Scientist: The target is the saposin B-type domain-containing protein from Dipteronia sinensis: MSILKSDPWTALADLPQLSLISIELAIKQADSNIKSFTEIVANSTDPQITRRCSPCVGIYKDIKSLVQEAHHISELKHYADITEIFDASLHLAYKCAALCSVNSIALDPLSQDMISRCETCQSVNKYMVSQSA

The starting minibinder is: SFSKYAKAFLKVAEAVQKNGGKMTKEEILDLFEEIPEELADDDDDDDDDEEEYEIAIDIMEEILDAFEDLYEKQ

Here is the predicted structure of the unmutated complex.
Amino acid sequence: MSILKSDPWTALADLPQLSLISIELAIKQADSNIKSFTEIVANSTDPQITRRCSPCVGIYKDIKSLVQEAHHISELKHYADITEIFDASLHLAYKCAALCSVNSIALDPLSQDMISRCETCQSVNKYMVSQSA
Amino acid sequence: SFSKYAKAFLKVAEAVQKNGGKMTKEEILDLFEEIPEELADDDDDDDDDEEEYEIAIDIMEEILDAFEDLYEKQ
């Protein structure tokens, strides 16, 4: 194991660290979405938006807890145990997109950002699982 | 869809490893932009691909920034 401290891009090939960083981005997005949905619910003058989007605050708190658990499991390098966590997180993000799409043609952009980060985590994790077999 | 960009993340990590970590950030981003075209099915030229590409680039840049920050703090 040779780590060269003069070149930061050597760490991109550190797959355990890549897993941790991808999950940290998902945690950051979930936390940002909690704040954004809280503001949408508090500031909206449309009662339909308030009613439909208000569950998303709790949903993203649940997503944040799931991805924080995934981070801990990644620290232990138990990558096979992470797979179901991101399946659950994706399901919740899609649920929120469906709830909050009042009169909208497209999926909720905040949930799209979360879904993409969860899918990135899944891809890295699936690779890590394949390397451990 | 987005799966080609997820595969590209892994190919970039493999390329960095083969070069002993001596790729510049610009070279890494250029490679990340090239690999999805090599992996793409030839039937995906719609607006969703452009949105997915922008999200994928943002995620890759955030990952590279996180690695850079990690090494500067050591």
């Amino acid at each position: 194991m040779s780590i060269l401290k003069s070149d930061p891009w050597t760490a991109l090939a550190d797959l355990p660290q890549l897993s941790l960083i991808s999950i940290e981005l998902a945690i950051k997005q979930a936390d940002s979405n909690i704040k954004s949905f809280t503001e949408i619910v508090a500031n909206s003058t449309d009662p339909q938006i308030t009613r439909r989007c208000s569950p998303c605050v709790g949903i993203y708190k649940d997503i944040k807890s799931l991805v924080q658990e995934a981070h801990h499991i990644s620290e232990l390098k138990h990558y096979a145990d992470i797979t179901e966590i991101f399946d659950a997180s994706l399901h919740l993000a899609y649920k929120c997109a469906a709830l909050c799409s009042v009169n909208s043609i497209a999926l909720d952009p905040l949930s799209q950002d979360m879904i993409s980060r969860c899918e990135t985590c899944q891809s890295v994790n699936k690779y890590m699982v394949s390397q451990s077999a | 869809s987005f799966s080609k960009y997820a595969k590209a993340f892994l190919k970039v990590a493999e390329a960095v490893q083969k070069n002993g970590g001596k790729m510049t950030k610009e070279e890494i981003l250029d490679l990340f932009e090239e690999i999805p075209e090599e992996l793409a099915d030839d039937d995906d030229d719609d607006d969703d691909d452009e949105e997915e590409y922008e999200i994928a680039i943002d995620i890759m840049e955030e990952i590279l920034d996180a690695f850079e920050d990690l090494y500067e703090k050591q």

Colleague: All structures and binding outcomes here are computed, not measured.

Scientist: In the binder, Leu10 to Ile, Val16 to Ala, Glu51 to Ser and Ile59 to Asn: good idea or bad?

Colleague: Bad idea; predicted binding drops, and no reliable pose emerges. Val16 rests on the target's Leu12 and Ala13, and Ile59 on its Ser116 and Arg117, so smaller or polar replacements may sacrifice packing. The starting design remains the template, the one the next mutant builds on.

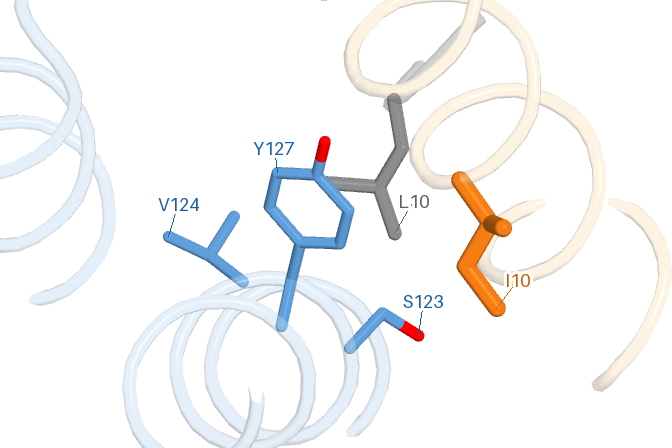
Binder Leu10 to Ile near target Ser123, Val124 and Tyr127, with the old side chain gray, the new orange and target residues blue. Only one of the repeated predictions is pictured each time, with dashes for its possible hydrogen bonds; a bond that most other predictions lack is treated as absent in the text.

Scientist: Is the mutant with Ile59 to Leu and Glu68 to Lys worth pursuing?

Colleague: Yes, it is predicted to bind better. Leu59 keeps target Arg117 and trades Ser116 for Thr120. Lys68 lies against target Pro8 and Trp9, which glutamate only grazes; its longer hydrocarbon stem may suit those rings. Both swaps enter the template.

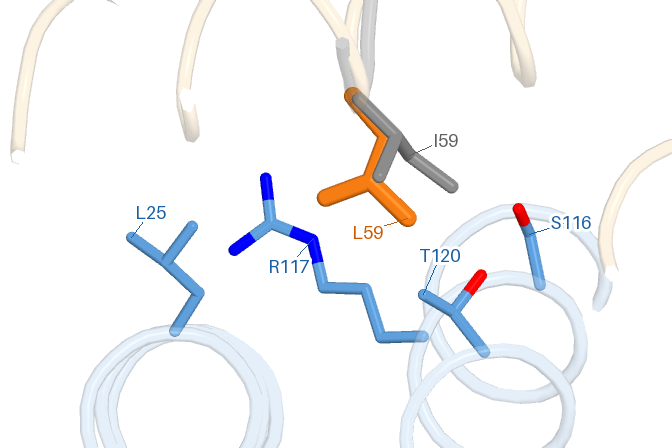
Binder Ile59 to Leu beside target Ser116, Arg117 and Thr120.

Scientist: Might Glu14 to Ile, Gly21 to Glu, Thr24 to Phe and Phe67 to Met weaken binding?

Colleague: Yes, far poorer binding is expected. The template's Phe67 covers a largely nonpolar target patch around Leu12 and Ile21, and its Gly21 may let a loop turn near target Trp9. The mutant's placement is uncertain, so the cause is too.

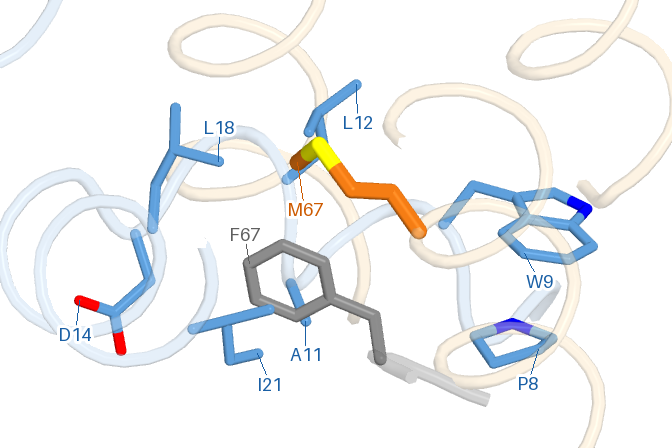
Binder Phe67 to Met, overlaid on the earlier pose, near target Ala11, Leu12, Leu18 and Ile21.

Scientist: Are Phe2 to Tyr, Lys25 to Pro, Glu62 to Met and Lys68 to Tyr bad news?

Colleague: Yes, very bad news for predicted binding, with no dependable pose. Methionine cannot keep Glu62's salt bridge to target Arg117, and proline may disturb the binder's second helix where it meets target Trp9.

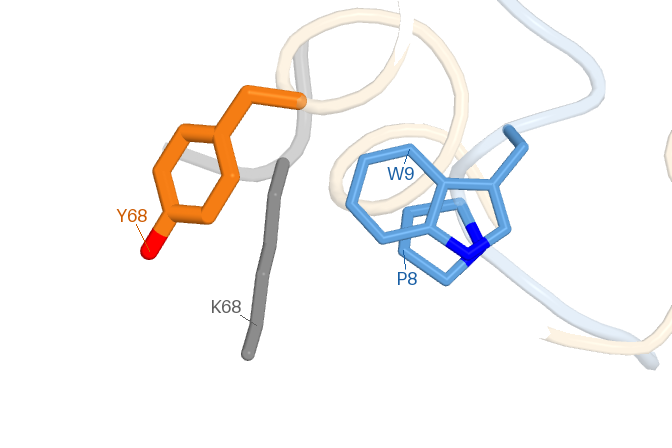
Binder Lys68 to Tyr, overlaid on the earlier pose, beside target Pro8 and Trp9.

Scientist: Up, down or flat after Met23 to Ile, Lys25 to Ile, Phe67 to Trp and Gln74 to Tyr?

Colleague: Down, by prediction, and the new contacts are unresolved. Tryptophan may crowd Phe67's site, or isoleucine may fit target Trp9 less well than Lys25 does.

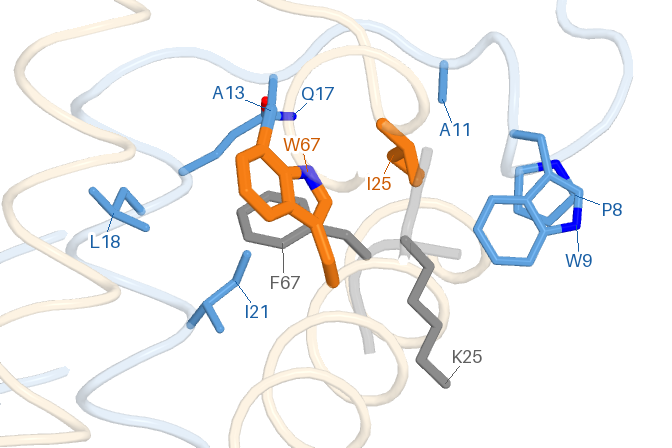
Binder Phe67 to Trp and Lys25 to Ile around target Trp9, Ala11 and Ile21.

Scientist: Do Ser3 to Tyr and Asp65 to Asn make a better binder?

Colleague: No, a much worse one computationally, without a trustworthy pose. Ser3 has a backbone hydrogen bond with target Glu119, and Asp65 only brushes target Trp9. Those contacts hardly explain so large a loss.

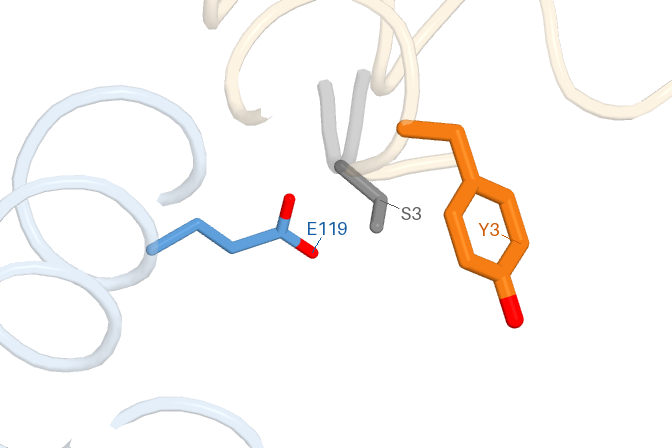
Binder Ser3 to Tyr, overlaid on the earlier pose, beside target Glu119.

Scientist: Phe2 to Thr, Gln17 to Phe, Met23 to Lys and Tyr71 to Val: good idea or bad?

Colleague: Bad idea; modelled binding falls sharply, and the fit is uncertain. Phe2 lies on target Gln112, Ile115 and Ser116, and Tyr71 on target Pro8 and Ala11. Short, branched replacements may lack their reach.

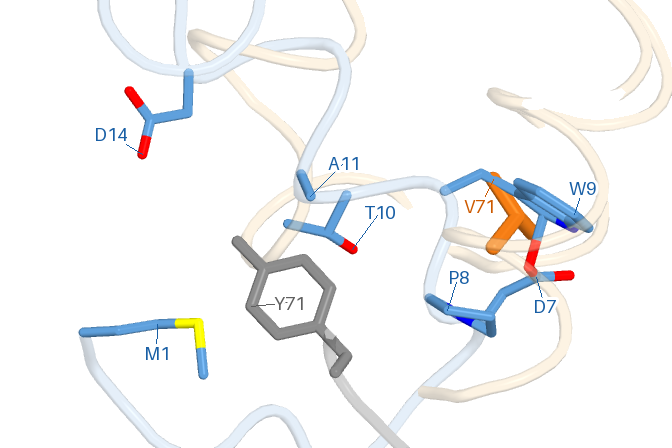
Binder Tyr71 to Val, overlaid on the earlier pose, near target Pro8 and Ala11.

Scientist: Is Ala6 to Arg with Leu10 to Met worth pursuing?

Colleague: No, predicted binding is far worse, with no settled pose. Ala6 sits close against target Glu119 and Ser123, where arginine may not fit. Changing Leu10, which touches target Tyr127, could also contribute.

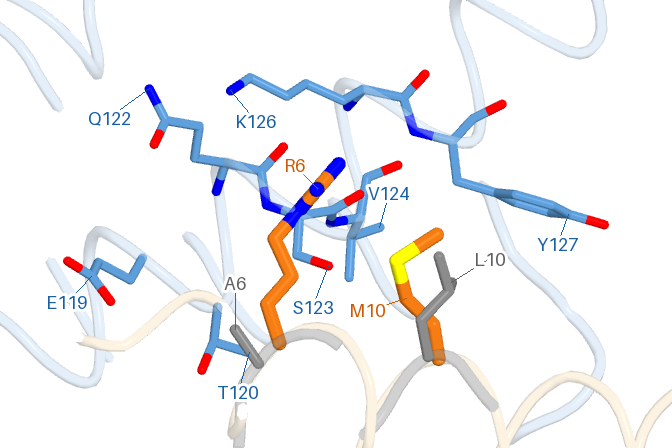
Binder Ala6 to Arg and Leu10 to Met, overlaid on the earlier pose, facing target Glu119, Ser123 and Tyr127.

Scientist: Might Glu62 to Pro with Leu70 to Tyr bind more poorly?

Colleague: Yes, much poorer binding is expected. The new arrangement is unclear, but proline removes the salt bridge to target Arg117 and probably distorts the binder's third helix. Tyrosine also adds bulk where Leu70 meets target Gln17.

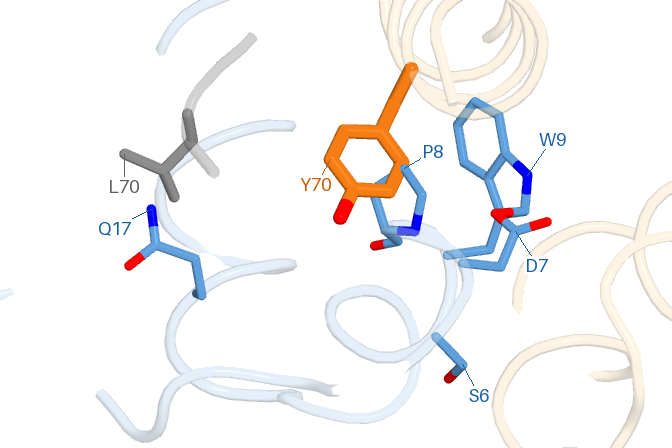
Binder Leu70 to Tyr, overlaid on the earlier pose, with target Pro8, Trp9 and Gln17.

Scientist: Are Leu10 to Trp and Ile63 to Lys bad news?

Colleague: Yes, computed binding drops steeply, leaving no convincing pose. Tryptophan may be too large beside target Tyr127, and lysine brings a charge where Ile63 meets the target's nonpolar Leu25.

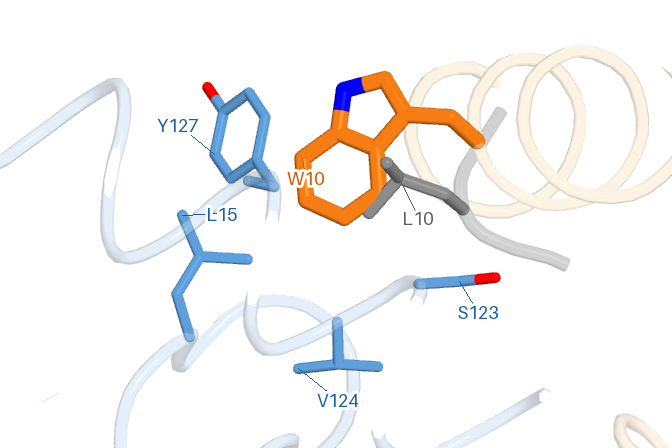
Binder Leu10 to Trp near target Ser123, Val124 and Tyr127.

Scientist: Up, down or flat after Leu10 to Val, Gln17 to Lys, Phe67 to Ala and Asp69 to Glu?

Colleague: Up, by prediction, and this becomes the template. Val10 touches target Ser123 and Val124 as well as Tyr127, Lys17 stays on target Ala13, and Glu69 has no lasting contact. Ala67 keeps only target Ala11 from the broad patch phenylalanine covers, so that ring appears dispensable in this combination.

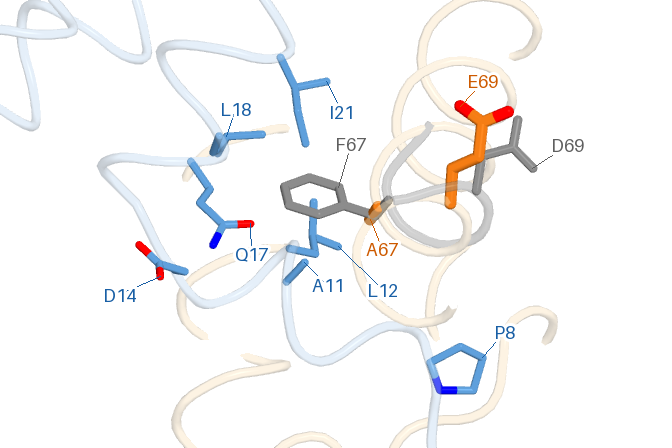
Binder Phe67 to Ala and Asp69 to Glu, with target Ala11, Leu12 and Ile21.

Scientist: Do Phe2 to Tyr, Lys7 to Ser, Leu59 to Phe and Ala67 to Leu make a better binder?

Colleague: No, predicted binding is about the same, so the template stays. Tyr2 hydrogen-bonds to target Gln112, Phe59 adds target Leu25, and Leu67 reaches target Leu12 and Ile21. But binder Ile63 and Ala66 lose that same Ile21, perhaps cancelling the gains.

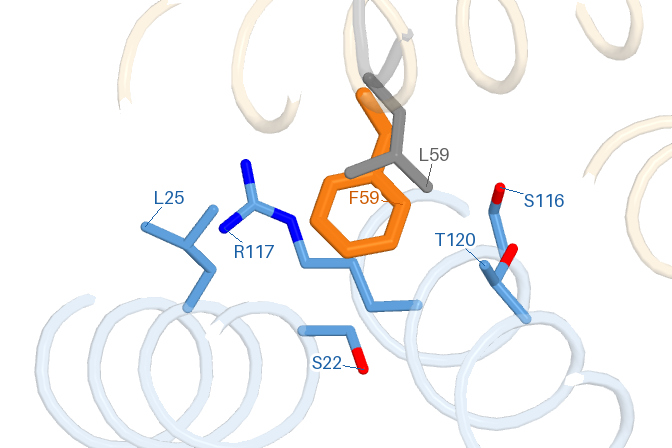
Binder Leu59 to Phe among target Leu25, Arg117 and Thr120.

Scientist: Ser3 to Val and Tyr71 to Gln: good idea or bad?

Colleague: Bad idea; modelled binding is far weaker, with no reliable placement. Ser3 now only skims target Glu119, while Tyr71 leans on target Asp7 and Pro8. Losing the ring may hurt in this template, though neither swap is isolated.

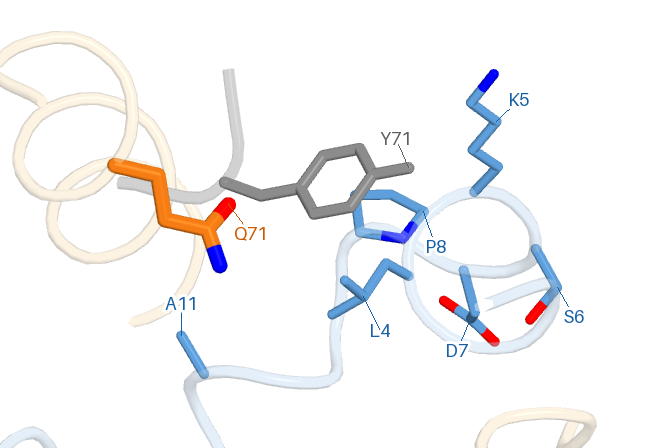
Binder Tyr71 to Gln, overlaid on the earlier pose, near target Asp7 and Pro8.

Scientist: Is the mutant with Ser3 to Val, Lys4 to Pro, Phe9 to Ile and Leu70 to Ile worth pursuing?

Colleague: Yes, it is predicted to bind better and becomes the template. Ile70 keeps target Ile21 and adds Ala11 and Gln17, while binder Met60 gains target Leu12. Ile9 retains target Thr120, and Val3 and Pro4 make little or no contact. A snugger third helix may explain the gain.

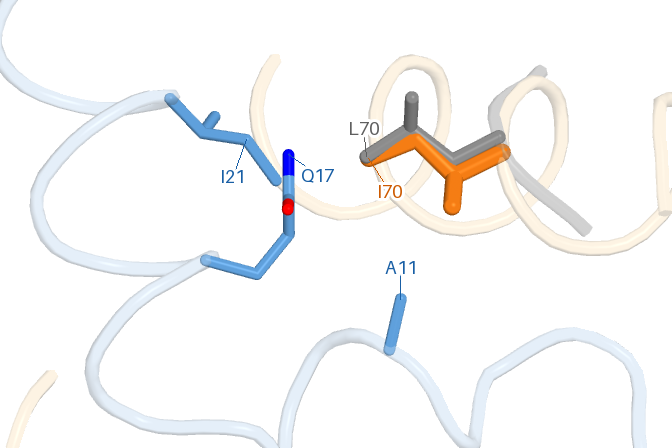
Binder Leu70 to Ile beside target Ala11, Gln17 and Ile21.

Scientist: Might Glu33 to Lys, Pro36 to Ser and Tyr71 to Gln weaken binding?

Colleague: No, better binding is expected, and all three carry forward. Gln71 keeps target Pro8 and hydrogen-bonds to the target's Trp9 and Thr10 backbone and Thr10 side chain. Its amide can both donate and accept, which suits exposed backbone. Lys33 and Ser36 lie off the interface. The same glutamine appears in a far weaker prediction earlier, so its value seems to depend on the rest of the binder.

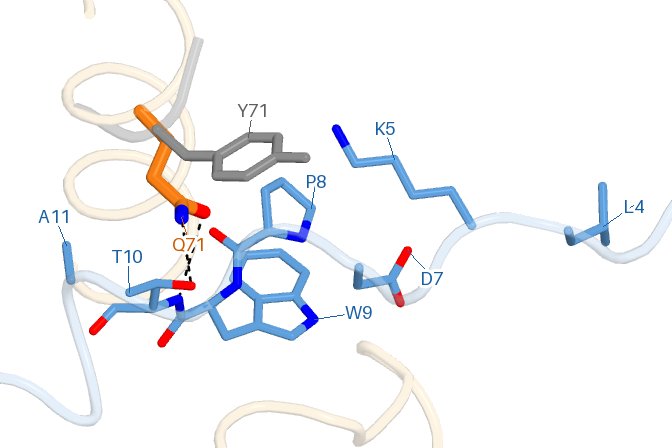
Binder Tyr71 to Gln beside target Pro8, Trp9 and Thr10.

Scientist: Are Phe2 to Arg and Gln74 to Ile bad news?

Colleague: Yes, predicted binding falls. Phe2 rests on target Ser116, whereas arginine finds no stable partner. Binder position 74 has none either way, so the lost ring is the likelier cause.

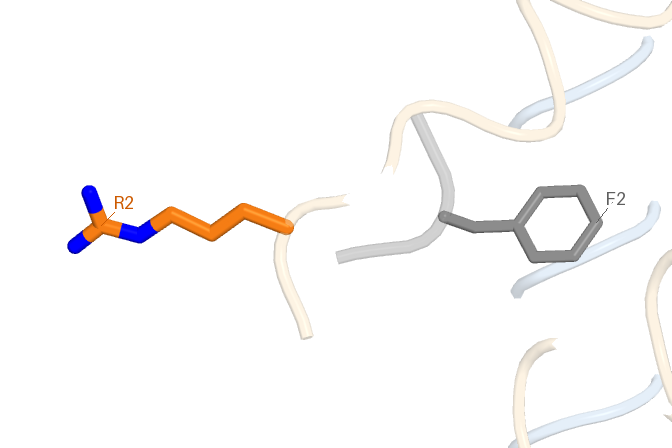
Binder Phe2 to Arg, with the old binder overlaid on the new pose and no target residue near enough to draw.

Scientist: Up, down or flat after Asp44 to Glu, Leu59 to Phe, Ile70 to Leu and Gln71 to Tyr?

Colleague: Down, as modelled. Tyr71 lies on target Lys5, Asp7 and Pro8 without glutamine's hydrogen bonds, and Leu70 loses target Gln17. Phe59 again reaches target Leu25 while binder Ile63 again loses target Ile21. The losses apparently outweigh the added packing.

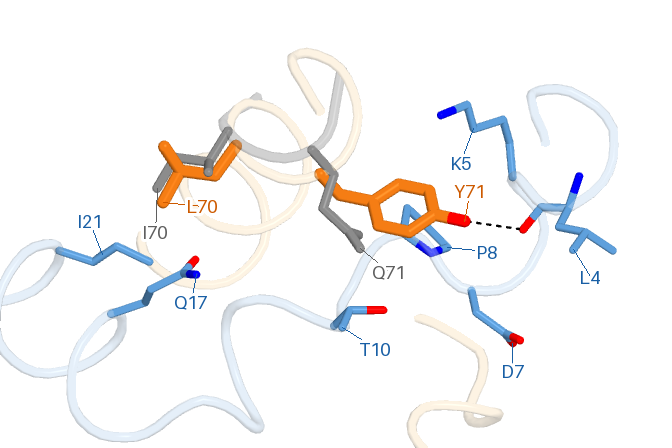
Binder Gln71 to Tyr and Ile70 to Leu near target Pro8, Thr10, Gln17 and Ile21.

Scientist: Do Val10 to Ile, Glu51 to Gly, Leu59 to Gln and Gln74 to Phe make a better binder?

Colleague: No, a far worse one by prediction, with its pose unresolved. Glutamine may not reproduce Leu59's nonpolar fit against target Arg117 and Thr120, and glycine may loosen the binder's third helix.

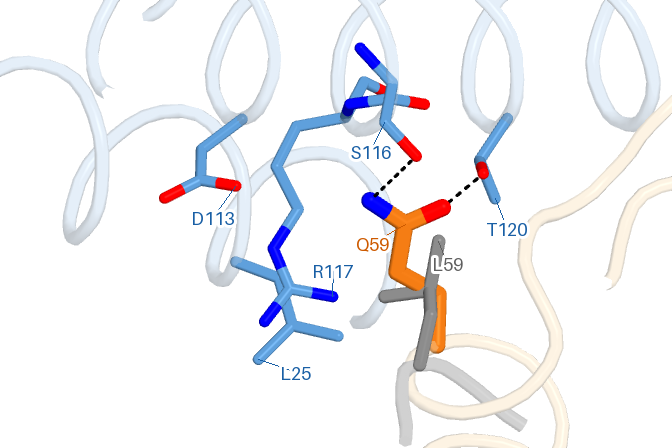
Binder Leu59 to Gln near target Leu25, Arg117 and Thr120.

Scientist: Ala56 to Met and Glu61 to Lys: good idea or bad?

Colleague: Good idea; predicted affinity rises, and both are kept. Met56 reaches target Ser116, which alanine does not, and binder Phe2 gains target Gln112, Ile115 and Glu119. Lys61 makes no lasting contact, so methionine filling a gap is plausible, though unproven.

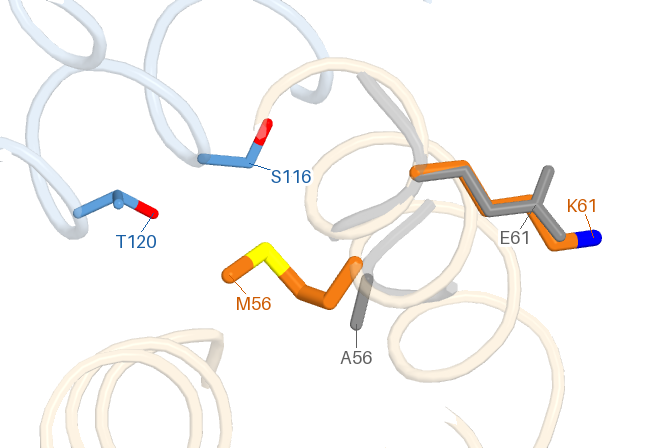
Binder Ala56 to Met and Glu61 to Lys, with target Ser116 and Thr120.

Scientist: Which design is best overall?

Colleague: That last mutant, predicted to bind far better than the start, with a confidently modelled interface: SFVPYAKAIVKVAEAVKKNGGKMTKEEILDLFKEISEELADDDDDDDDDEEEYEIMIDLMKEILDAAKEIQEKQ

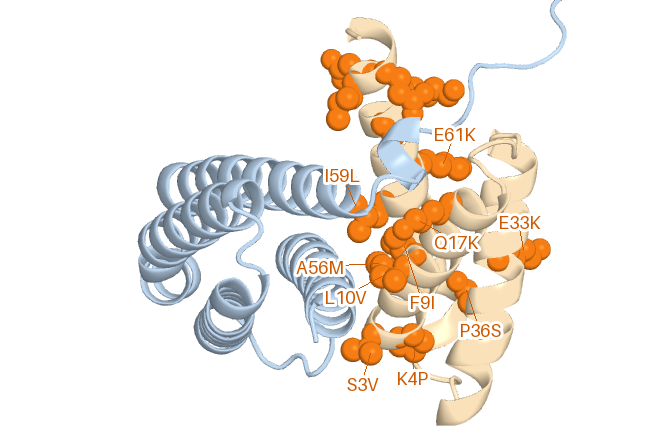
The final complex, with the target pale blue, the binder pale orange and side chains that differ from the start as orange spheres.

Scientist: What does this target want from a binder?

Colleague: Along the target helix from Gln112 to Tyr127, the predictions favor a binder with an aromatic ring at 2, compact Ala6 and Val10, and nonpolar Ile9, Met56 and Leu59. Binder Glu62 pairs with target Arg117, and Glu14 hydrogen-bonds to target Tyr127.

Around target Trp9, they favor hydrocarbon from binder Lys25, Ile28, Leu64 and Lys68, with alanine sufficient at 67. Binder Ile63 and Ile70 cover target Ile21, and in this setting Gln71 hydrogen-bonds around target Thr10.

They disfavor bulk at binder positions 6 and 10, polar amides at 59, positive charge at 2 or 63, and proline at 25 or 62. Every mutant combines swaps, so each preference is an inference.